Antibody Fv design against monooxygenase YcnE

This site on monooxygenase YcnE from Clostridiaceae posed a problem of mixed charge. Lysines and acidic residues lay close together on helices and loops, near a tyrosine and a histidine, and covering such groups means replacing the water around them with suitable partners.

Target sequence: MITIISNNIIQEQKQQTFLSIVKKMAEESRKEKGCISYTIHQNTQNSLHYCIIEQWEDENAISYHNNTEHFKTLVPQIRECRTEQKQINHFRIMNI

Starting Fv: VH: EVQLVESGGGVVQPGRSLRLSCAASGFTFSKYWMHWVRQAPGRGLEWVAVIRENGDQKHYVDSVKGRFTISRDNSKNTLYLQMNSLRAEDTAVYFCASERGRPMSYMDYWGQGTLVTVSS VL: DIQMTQSPSSLSASVGDRVTITCRASQSNIKYLNWYQQKPGKAPNLLIFAADKLQSGVPSRFSGSGSGTEFTLTISSLQPEDFAAYYCLQGQSYPLTFGQGTRLEIK

A model of the two together, with the target as the first chain:
């Protein structure tokens, strides 16, 4: 099980556009069998900062996701909404 | 020995409801994803719904969204399908099937099915 | 949604024949492609999972191949018990989708 956490700082004038696009991304990603969860979070102290938290079954699930039409179509649109490059990390769940 | 036994099928009028049950034994039910698959008479197989091991994730075929609800009771080793607002096109044999977890996730155990007939 | 196009829809063959059944996916990079056998009045039975892996207890005359969009079930030498319906299933993305099926009949 792999957790992906990405931090996105969004242009103020593109906030509604961003939310519409990530809603579609989340809806389509949750249809993928390998998607365990896909959630969007807003920083309570910075309304333009959004965190996307994803959980995937394994690396094959992430590879499939990266090759879907919704990923290829929507990721460039999400990028256009950011003020800077996203910060992204991958984590393995520790069974403790 | 793994067993899946469906029940609750019958003949109903359009717009009515039915609840299907699938009793499981011979495996650790709470570790398996459970599916409903249907087959209209003389037709092919159609996947209907899935529920994950703890019930926190469900998916449906579009034709049943908003009408059917998949659920499970892990303490009773039982899978359910609540079917509301039934239509003639829902007429089928309904199978429950289990999906083994990681690393390979495929429907490998099936019940024998229960017939649902929706007719005026 | 991923559409699965299965061919042929029906096939007549003799005991001992080699037969192939194909499935074509509407999307590339499918890994979780399964094959099922169904005899009249019975539940489906899993033959092949992950395109090419044989389920426990299934005779070795059954084999699967393919990747991406094109997948094949092969029966190397038909036996009398192999006359049945066959379905592919993509298990990659919801909704899961079956091919329309292939009826394999005795000639």
């Amino acid at each position: 099980m792999i957790t992906i956490i990405s931090n996105n700082i969004i242009q103020e004038q593109k906030q509604q556009t961003f939310l519409s696009i990530v809603k579609k991304m989340a809806e389509e990603s949750r249809k993928e069998k390998g998607c365990i969860s896909y959630t969007i979070h807003q920083n309570t102290q910075n309304s333009l900062h959004y965190c996307i938290i994803e959980q995937w079954e394994d690396e094959n699930a992430i590879s499939y996701h990266n090759n879907t039409e919704h990923f290829k179509t929507l990721v460039p649109q999400i990028r256009e909404c950011r003020t800077e490059q996203k910060q992204i990390n991958h984590f393995r769940i520790m069974n403790i | 020995e793994v067993q899946l036994v469906e029940s609750g099928g019958g003949v109903v009028q359009p717009g009515r409801s039915l609840r299907l049950s699938c009793a499981a034994s011979g495996f650790t039910f709470s570790k398996y994803w459970m599916h409903w698959v249907r087959q209209a008479p003389g037709r092919g197989l159609e996947w209907v719904a899935v529920i994950r091991e703890n019930g926190d994730q469900k998916h449906y075929v579009d034709s049943v969204k908003g009408r059917f609800t998949i659920s499970r009771d892990n303490s009773k080793n039982t899978l359910y399908l609540q079917m509301n607002s039934l239509r003639a096109e829902d007429t089928a044999v309904y199978f429950c099937a289990s999906e083994r977890g990681r690393p390979m996730s495929y429907m490998d155990y099936w019940g024998q099915g229960t017939l649902v007939t929706v007719s005026s | 949604d991923i559409q699965m196009t299965q061919s042929p829809s029906s096939l007549s063959a003799s005991v001992g024949d080699r037969v192939t059944i194909t499935c074509r996916a509407s999307q590339s990079n499918i890994k979780y492609l399964n094959w099922y056998q169904q005899k009249p009045g019975k539940a489906p039975n899993l033959l092949i999972f992950a395109a090419d892996k044989l389920q426990s207890g299934v005779p070795s005359r059954f084999s699967g191949s393919g990747s991406g969009t094109e997948f094949t079930l092969t029966i190397s030498s038909l036996q009398p018990e192999d006359f049945a319906a066959y379905y592919c299933l993509q298990g990659q993305s919801y909704p899961l989708t079956f091919g329309q099926g292939t009826r394999l009949e005795i000639k």

All structures and binding effects described here were predicted by computation, and none was measured. Numbering is sequential along each chain. Each round mutated the parent sequence, the best design up to that point, and mutations were carried forward only where stated.

In round 1, predicted binding under heavy-chain p.Arg102Lys was about preserved. The CDR-H3 arginine had rested against target Glu57 and formed a salt bridge with it, whereas lysine found no lasting partner. That bridge seemed dispensable in the starting design.

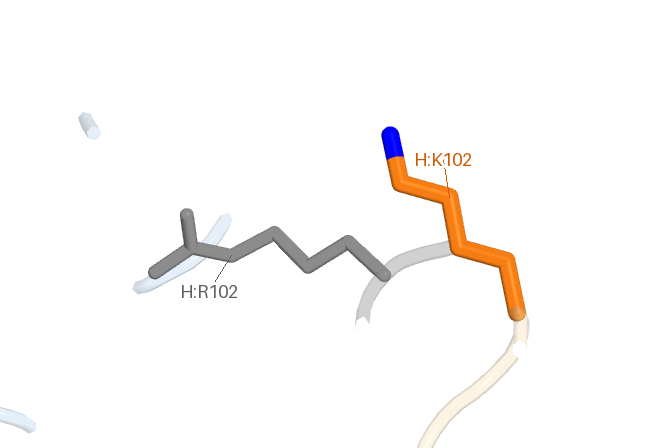
Heavy-chain p.Arg102Lys, with the old binder overlaid on the new pose, the old side chain gray and the new orange; target residues, blue in close-ups, are too distant to appear. Dashes in these pictures mark polar contacts in a single prediction; some don't hold up in repeat predictions, and the text doesn't count them.

Given light-chain p.Asn29Ile in round 2, the Fv was predicted to bind worse. The CDR-L1 asparagine had lain against target Asn67. The variant could not be placed reliably on the target, so the cause remained unclear.

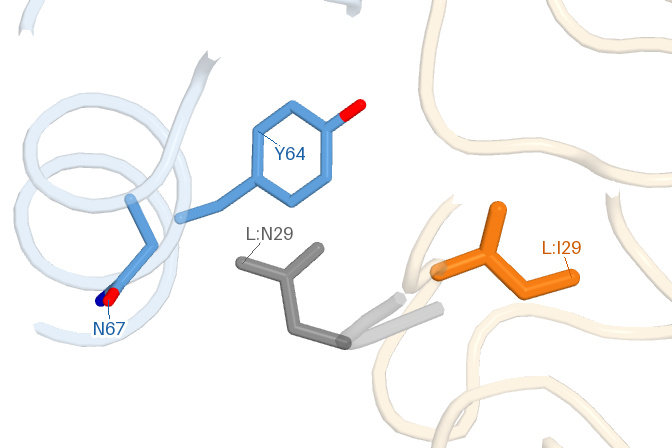
Light-chain p.Asn29Ile, overlaid on the earlier pose, with target Tyr64 and Asn67.

The heavy-chain p.Arg52Asn variant, modelled in round 3, was seemingly a weaker binder. The CDR-H2 arginine had formed a salt bridge with target Glu57, which a short, neutral amide cannot reproduce. Losing that pair was a plausible cause, although no dependable complex emerged.

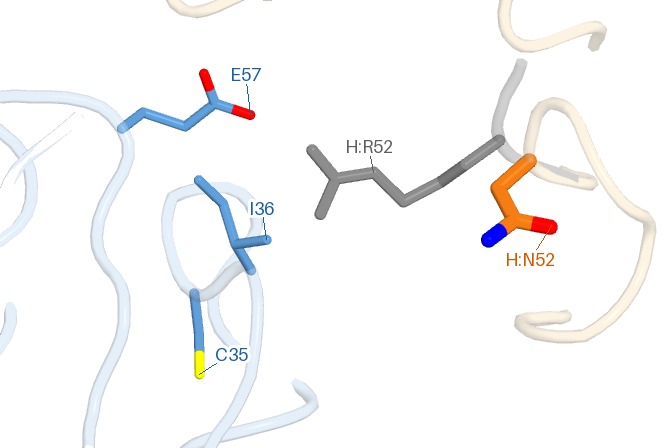
Heavy-chain p.Arg52Asn with target Cys35, Ile36 and Glu57.

In round 4, light-chain p.Ser93Arg left predicted binding essentially unchanged. The CDR-L3 serine had hydrogen-bonded to the backbone of target Lys31. Arginine paired with target Glu28 but also lay against the positively charged target Lys31, so attraction and repulsion may have cancelled.

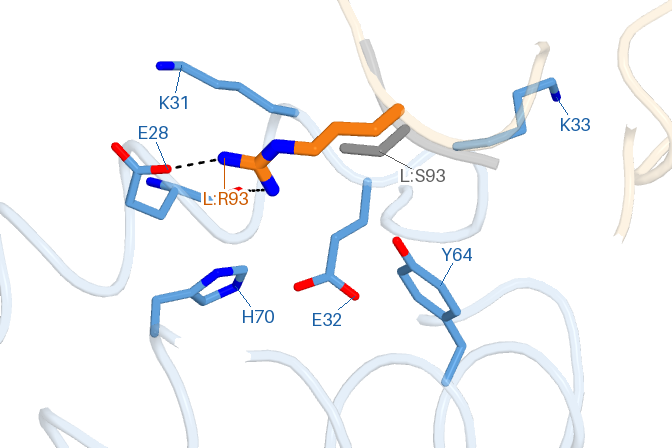
Light-chain p.Ser93Arg with target Glu28, Lys31, Glu32, Lys33, Tyr64 and His70.

Light-chain p.Tyr94Arg left the Fv a weaker predicted binder in round 5. The CDR-L3 tyrosine had contacted target Lys31 and Lys33 and shared a backbone hydrogen bond with the former. The variant's placement was uncertain, but another positive charge probably suited those lysines less than an aromatic ring did.

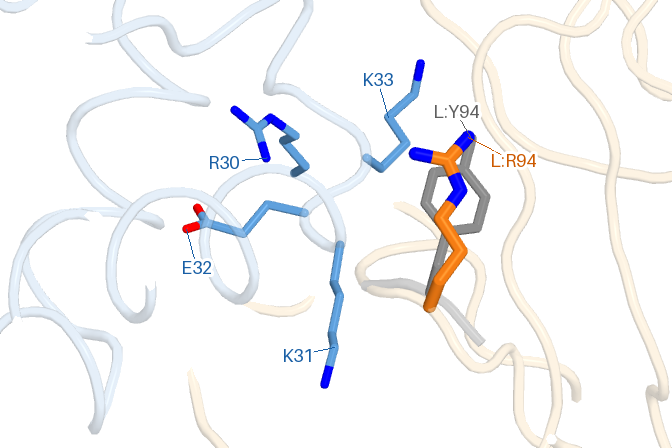
Light-chain p.Tyr94Arg with target Arg30 through Lys33.

In round 6, computed binding under light-chain p.Gln92Leu was impaired. This CDR-L3 glutamine had touched target Tyr64 and bonded backbone to backbone with target Lys33. Leucine gave no trustworthy binding geometry. Since it offers the same backbone groups, side-chain shape or polarity presumably mattered.

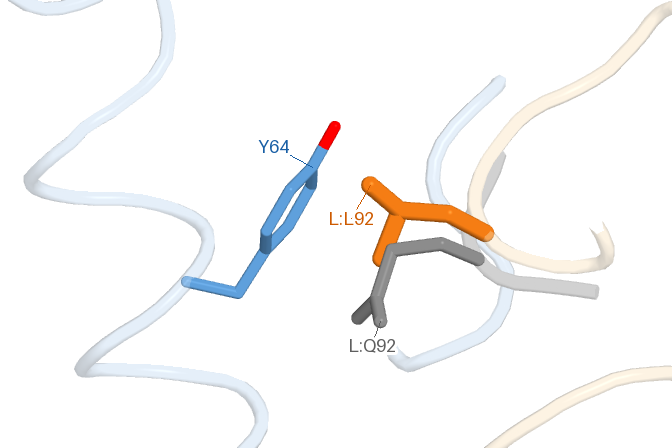
Light-chain p.Gln92Leu with target Tyr64.

Given light-chain p.Ser93Met in round 7, the Fv was expected to bind better. Serine's hydrogen bond to the target Lys31 backbone gave way to packing against target Lys31, Glu32, Tyr64 and His70. Flexible, uncharged methionine apparently fitted among these rings and aliphatic stems without arginine's repulsion. The variant became the parent sequence.

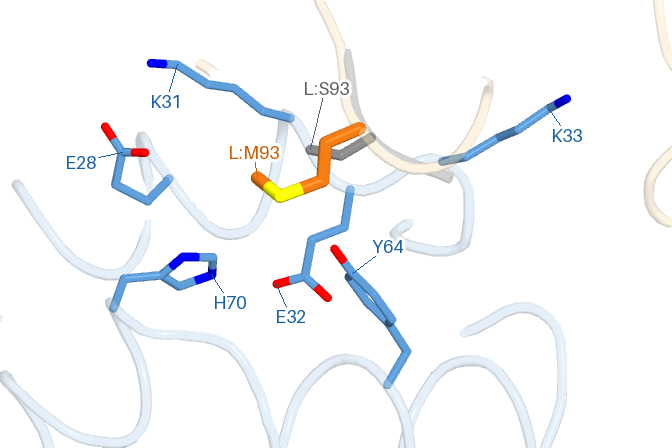
Light-chain p.Ser93Met with target Glu28, Lys31, Glu32, Lys33, Tyr64 and His70.

The round 8 variant, heavy-chain p.Trp33Tyr/p.Glu99Asn with light-chain p.Asn29Leu, was modelled as a weaker binder. Target Lys33 lost its packing with the CDR-H1 tryptophan and its salt bridge to the CDR-H3 glutamate. The leucine only grazed target Tyr64, where light-chain Asn29 had rested in this parent. New contacts formed elsewhere, and although stripping target Lys33 of partners was a likely cost, no mutation was isolated.

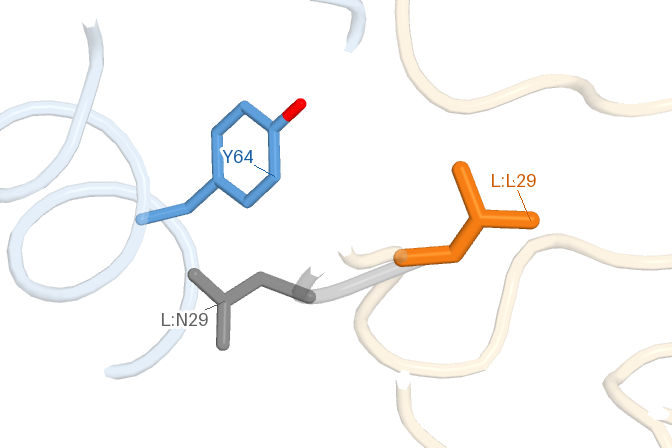
Light-chain p.Asn29Leu with target Tyr64, the old binder overlaid on the new pose.

In round 9, light-chain p.Leu96Glu strengthened predicted binding. The CDR-L3 leucine had made no persistent contact, whereas glutamate formed a salt bridge with target Lys33, and light-chain Tyr32 settled against the same lysine. Better charge pairing probably explained the gain, and the mutation joined the parent sequence.

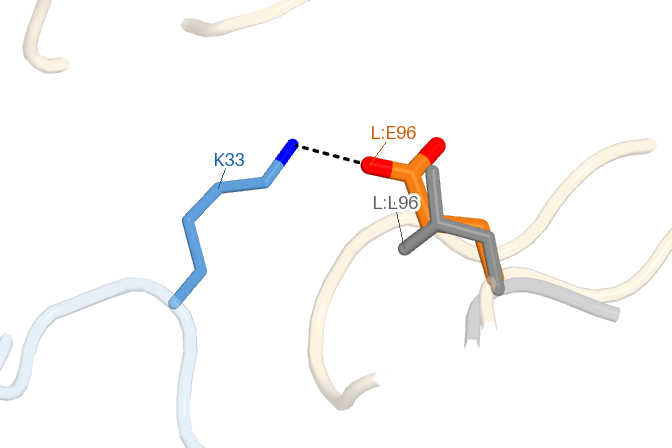
Light-chain p.Leu96Glu with target Lys33.

Light-chain p.Met93Trp made the Fv a weaker predicted binder in round 10. Tryptophan kept methionine's contacts with target Lys31, Glu32 and Tyr64, hydrogen-bonded to that tyrosine and reached target Thr68 and His70. Despite further gains elsewhere, heavy-chain Trp33 and Arg52 lost contacts with target Lys33. The bulky ring may have won its local fit at their expense.

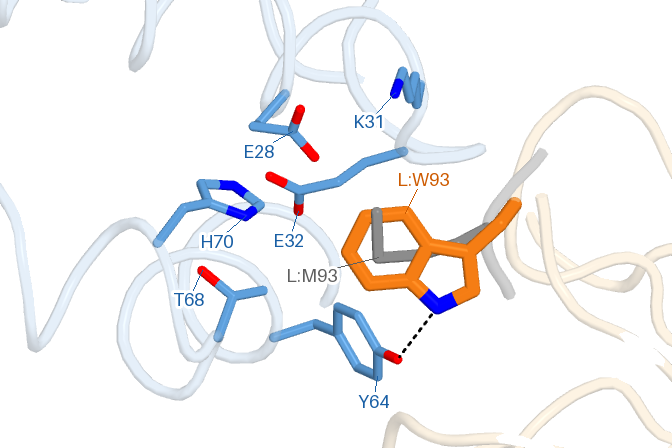
Light-chain p.Met93Trp with target Glu28, Lys31, Glu32, Tyr64, Thr68 and His70.

In round 11, predicted binding under heavy-chain p.Lys31Asp/p.Asp108Lys with light-chain p.Ile30Val was improved. These positions, in CDR-H1, CDR-H3 and CDR-L1 respectively, had no stable contact with the target before or after, so contacts did not explain the gain. All three mutations entered the parent sequence, their separate contributions unknown.

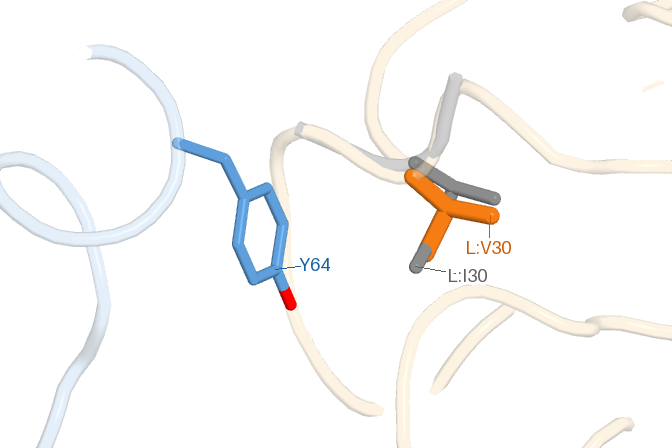
Light-chain p.Ile30Val with target Tyr64.

Given heavy-chain p.Gly55Glu/p.Asp56Ser/p.Pro103Lys in round 12, the Fv was expected to bind worse. None of these CDR-H2 and CDR-H3 residues, old or new, consistently touched the target, but heavy-chain Met104 lost its packing against target Lys33, Gly34 and Glu57. Replacing the adjacent proline may have loosened CDR-H3, though this was not tested alone.

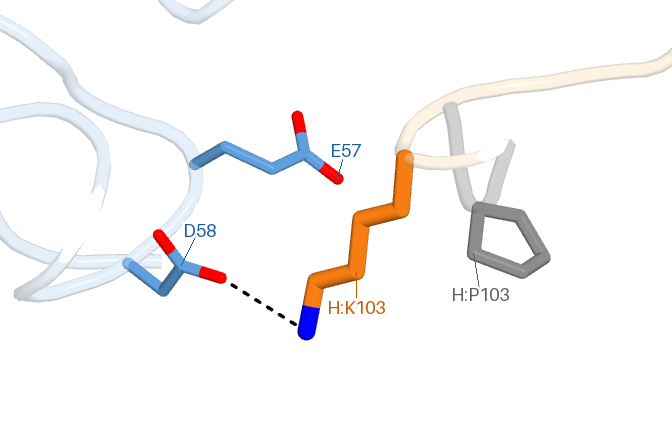
Heavy-chain p.Pro103Lys with target Glu57 and Asp58, the old binder overlaid on the new pose.

The light-chain p.Tyr32Gly variant, modelled in round 13, appeared to bind more weakly. The CDR-L1 ring had lain against target Lys33, and glycine offered nothing in its place. Light-chain Tyr94 picked up a contact with that lysine, apparently without making up the loss.

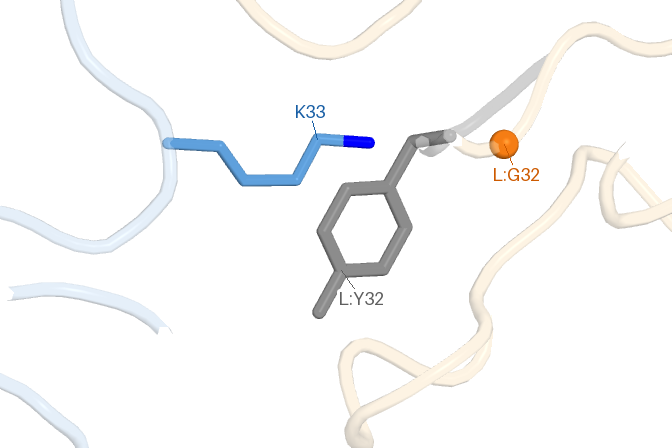
Light-chain p.Tyr32Gly with target Lys33.

In round 14, heavy-chain p.Asp56Ser with light-chain p.Tyr32Arg/p.Asp52Gly left computed binding about the same. Arginine kept tyrosine's packing against target Lys33 despite their like charges, while the other two positions remained without regular contacts. Light-chain Glu96 recovered its salt bridge to target Lys33, absent from this parent's model, and heavy-chain Gln57 hydrogen-bonded to the backbone of target Cys35. These gains may have offset the repulsion.

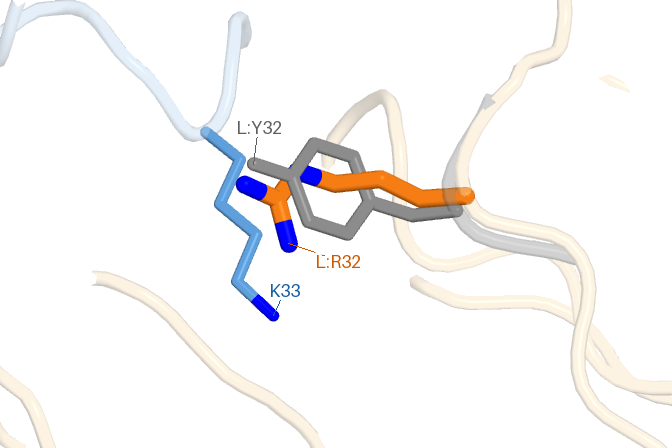
Light-chain p.Tyr32Arg with target Lys33.

Heavy-chain p.Trp33Met left the Fv a weaker predicted binder in round 15. Methionine did not maintain tryptophan's contact with target Lys33, and heavy-chain Arg52 lost its salt bridge to target Glu57, although other polar contacts appeared. The broad ring may have both covered the lysine and supported that arginine.

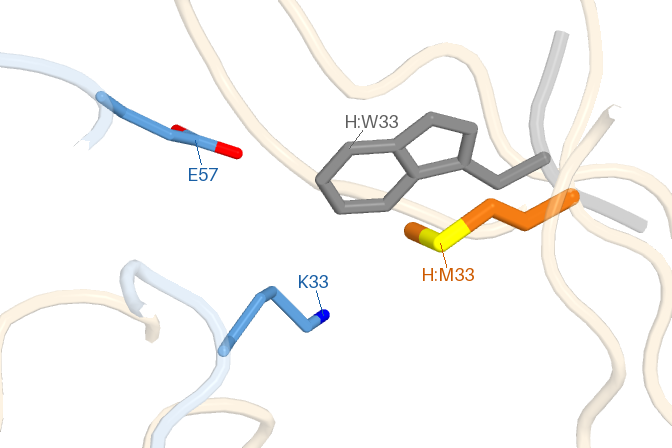
Heavy-chain p.Trp33Met with target Lys33 and Glu57.

In round 16, predicted binding under light-chain p.Gln92Met was impaired. Methionine retained the backbone bond to target Lys33 and the contact with target Tyr64. Amid other rearrangements, however, heavy-chain Arg102 lost its bridge to target Glu57, and heavy-chain Met104 left target Lys33 and Gly34. Together with the leucine result, this suggested a preference for glutamine's polar amide.

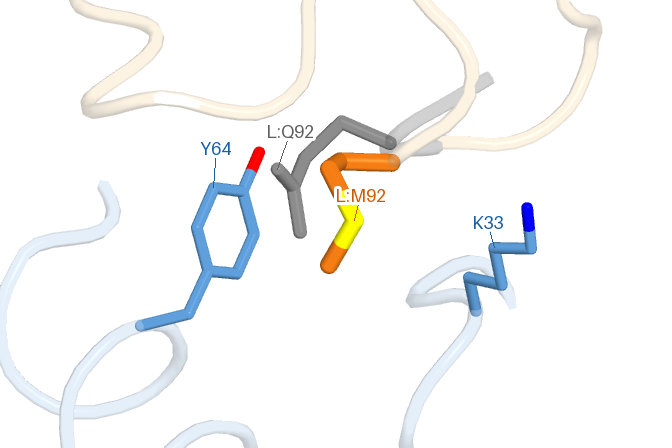
Light-chain p.Gln92Met with target Lys33 and Tyr64.

Given heavy-chain p.Met104Tyr in round 17, the Fv was predicted to bind worse. The CDR-H3 methionine had lain across target Lys33, Gly34 and Glu57, and tyrosine held none of those contacts. A rigid ring probably could not follow this surface as a flexible chain had.

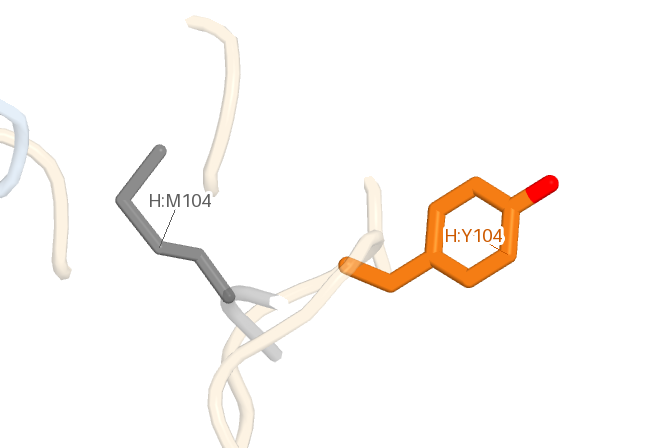
Heavy-chain p.Met104Tyr, the old binder overlaid on the new pose, with no target residue near enough to draw.

The round 18 variant, heavy-chain p.Ser105Ala with light-chain p.Gln92Asn/p.Met93Gly, was modelled as a far weaker binder. In CDR-H3, alanine exchanged serine's backbone hydrogen bond to target Lys33 for packing, while asparagine kept glutamine's contacts. Glycine only skimmed the surface where methionine had engaged target Lys31, Glu32, Tyr64 and His70, and the Fv shifted on the target. Emptying that patch was a plausible contributor, but the three effects could not be separated.

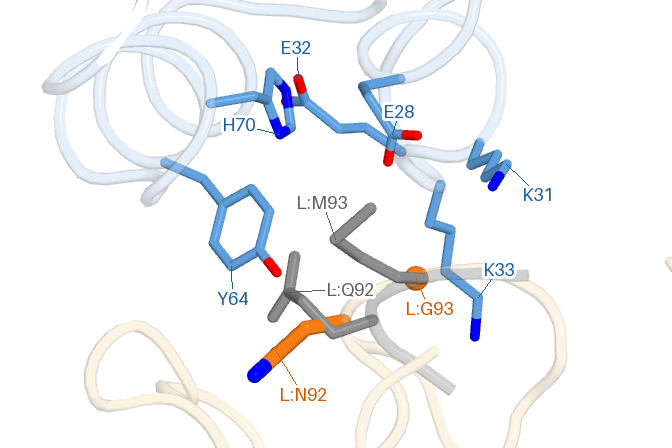
Light-chain p.Gln92Asn/p.Met93Gly with target Glu28, Lys31, Glu32, Lys33, Tyr64 and His70.

The best design was the parent sequence from round 11, carrying heavy-chain p.Lys31Asp/p.Asp108Lys and light-chain p.Ile30Val/p.Ser93Met/p.Leu96Glu. It was predicted to bind far better than the starting Fv, with moderate confidence in the modelled interface.

Final Fv: VH: EVQLVESGGGVVQPGRSLRLSCAASGFTFSDYWMHWVRQAPGRGLEWVAVIRENGDQKHYVDSVKGRFTISRDNSKNTLYLQMNSLRAEDTAVYFCASERGRPMSYMKYWGQGTLVTVSS VL: DIQMTQSPSSLSASVGDRVTITCRASQSNVKYLNWYQQKPGKAPNLLIFAADKLQSGVPSRFSGSGSGTEFTLTISSLQPEDFAAYYCLQGQMYPETFGQGTRLEIK

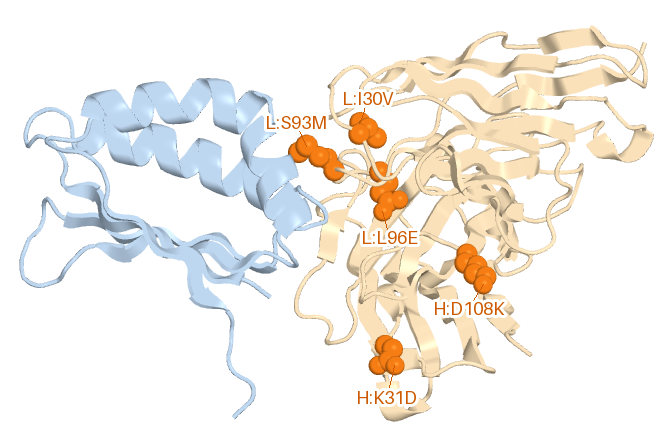
The whole final complex, with the target pale blue, the Fv pale orange and side chains that differ from the start as orange spheres.

Overall, the predictions favored surrounding target Lys33 with large side chains and negative charge. Heavy-chain Trp33 and Met104 and light-chain Tyr32 supplied the packing, and heavy-chain Glu99 the salt bridge. Light-chain Glu96 helped when introduced, although its bridge did not persist in the final model. Light-chain Gln92 and Tyr94 held the target backbone at Lys33 and Lys31, with a polar amide preferred at the first position and an aromatic ring at the second. Between them, flexible, uncharged light-chain Met93 best suited the patch formed by target Lys31, Glu32, Tyr64 and His70. Opposite target Glu57, the models favored a long, positive side chain at heavy-chain Arg52, while heavy-chain Arg102 tolerated lysine in the starting design.

On the light chain, the predictions argued against isoleucine at 29, glycine at 32, leucine or methionine at 92, tryptophan at 93 and arginine at 94. On the heavy chain, they disfavored giving up the tryptophan at 33 or the arginine at 52, and placing a rigid tyrosine at 104.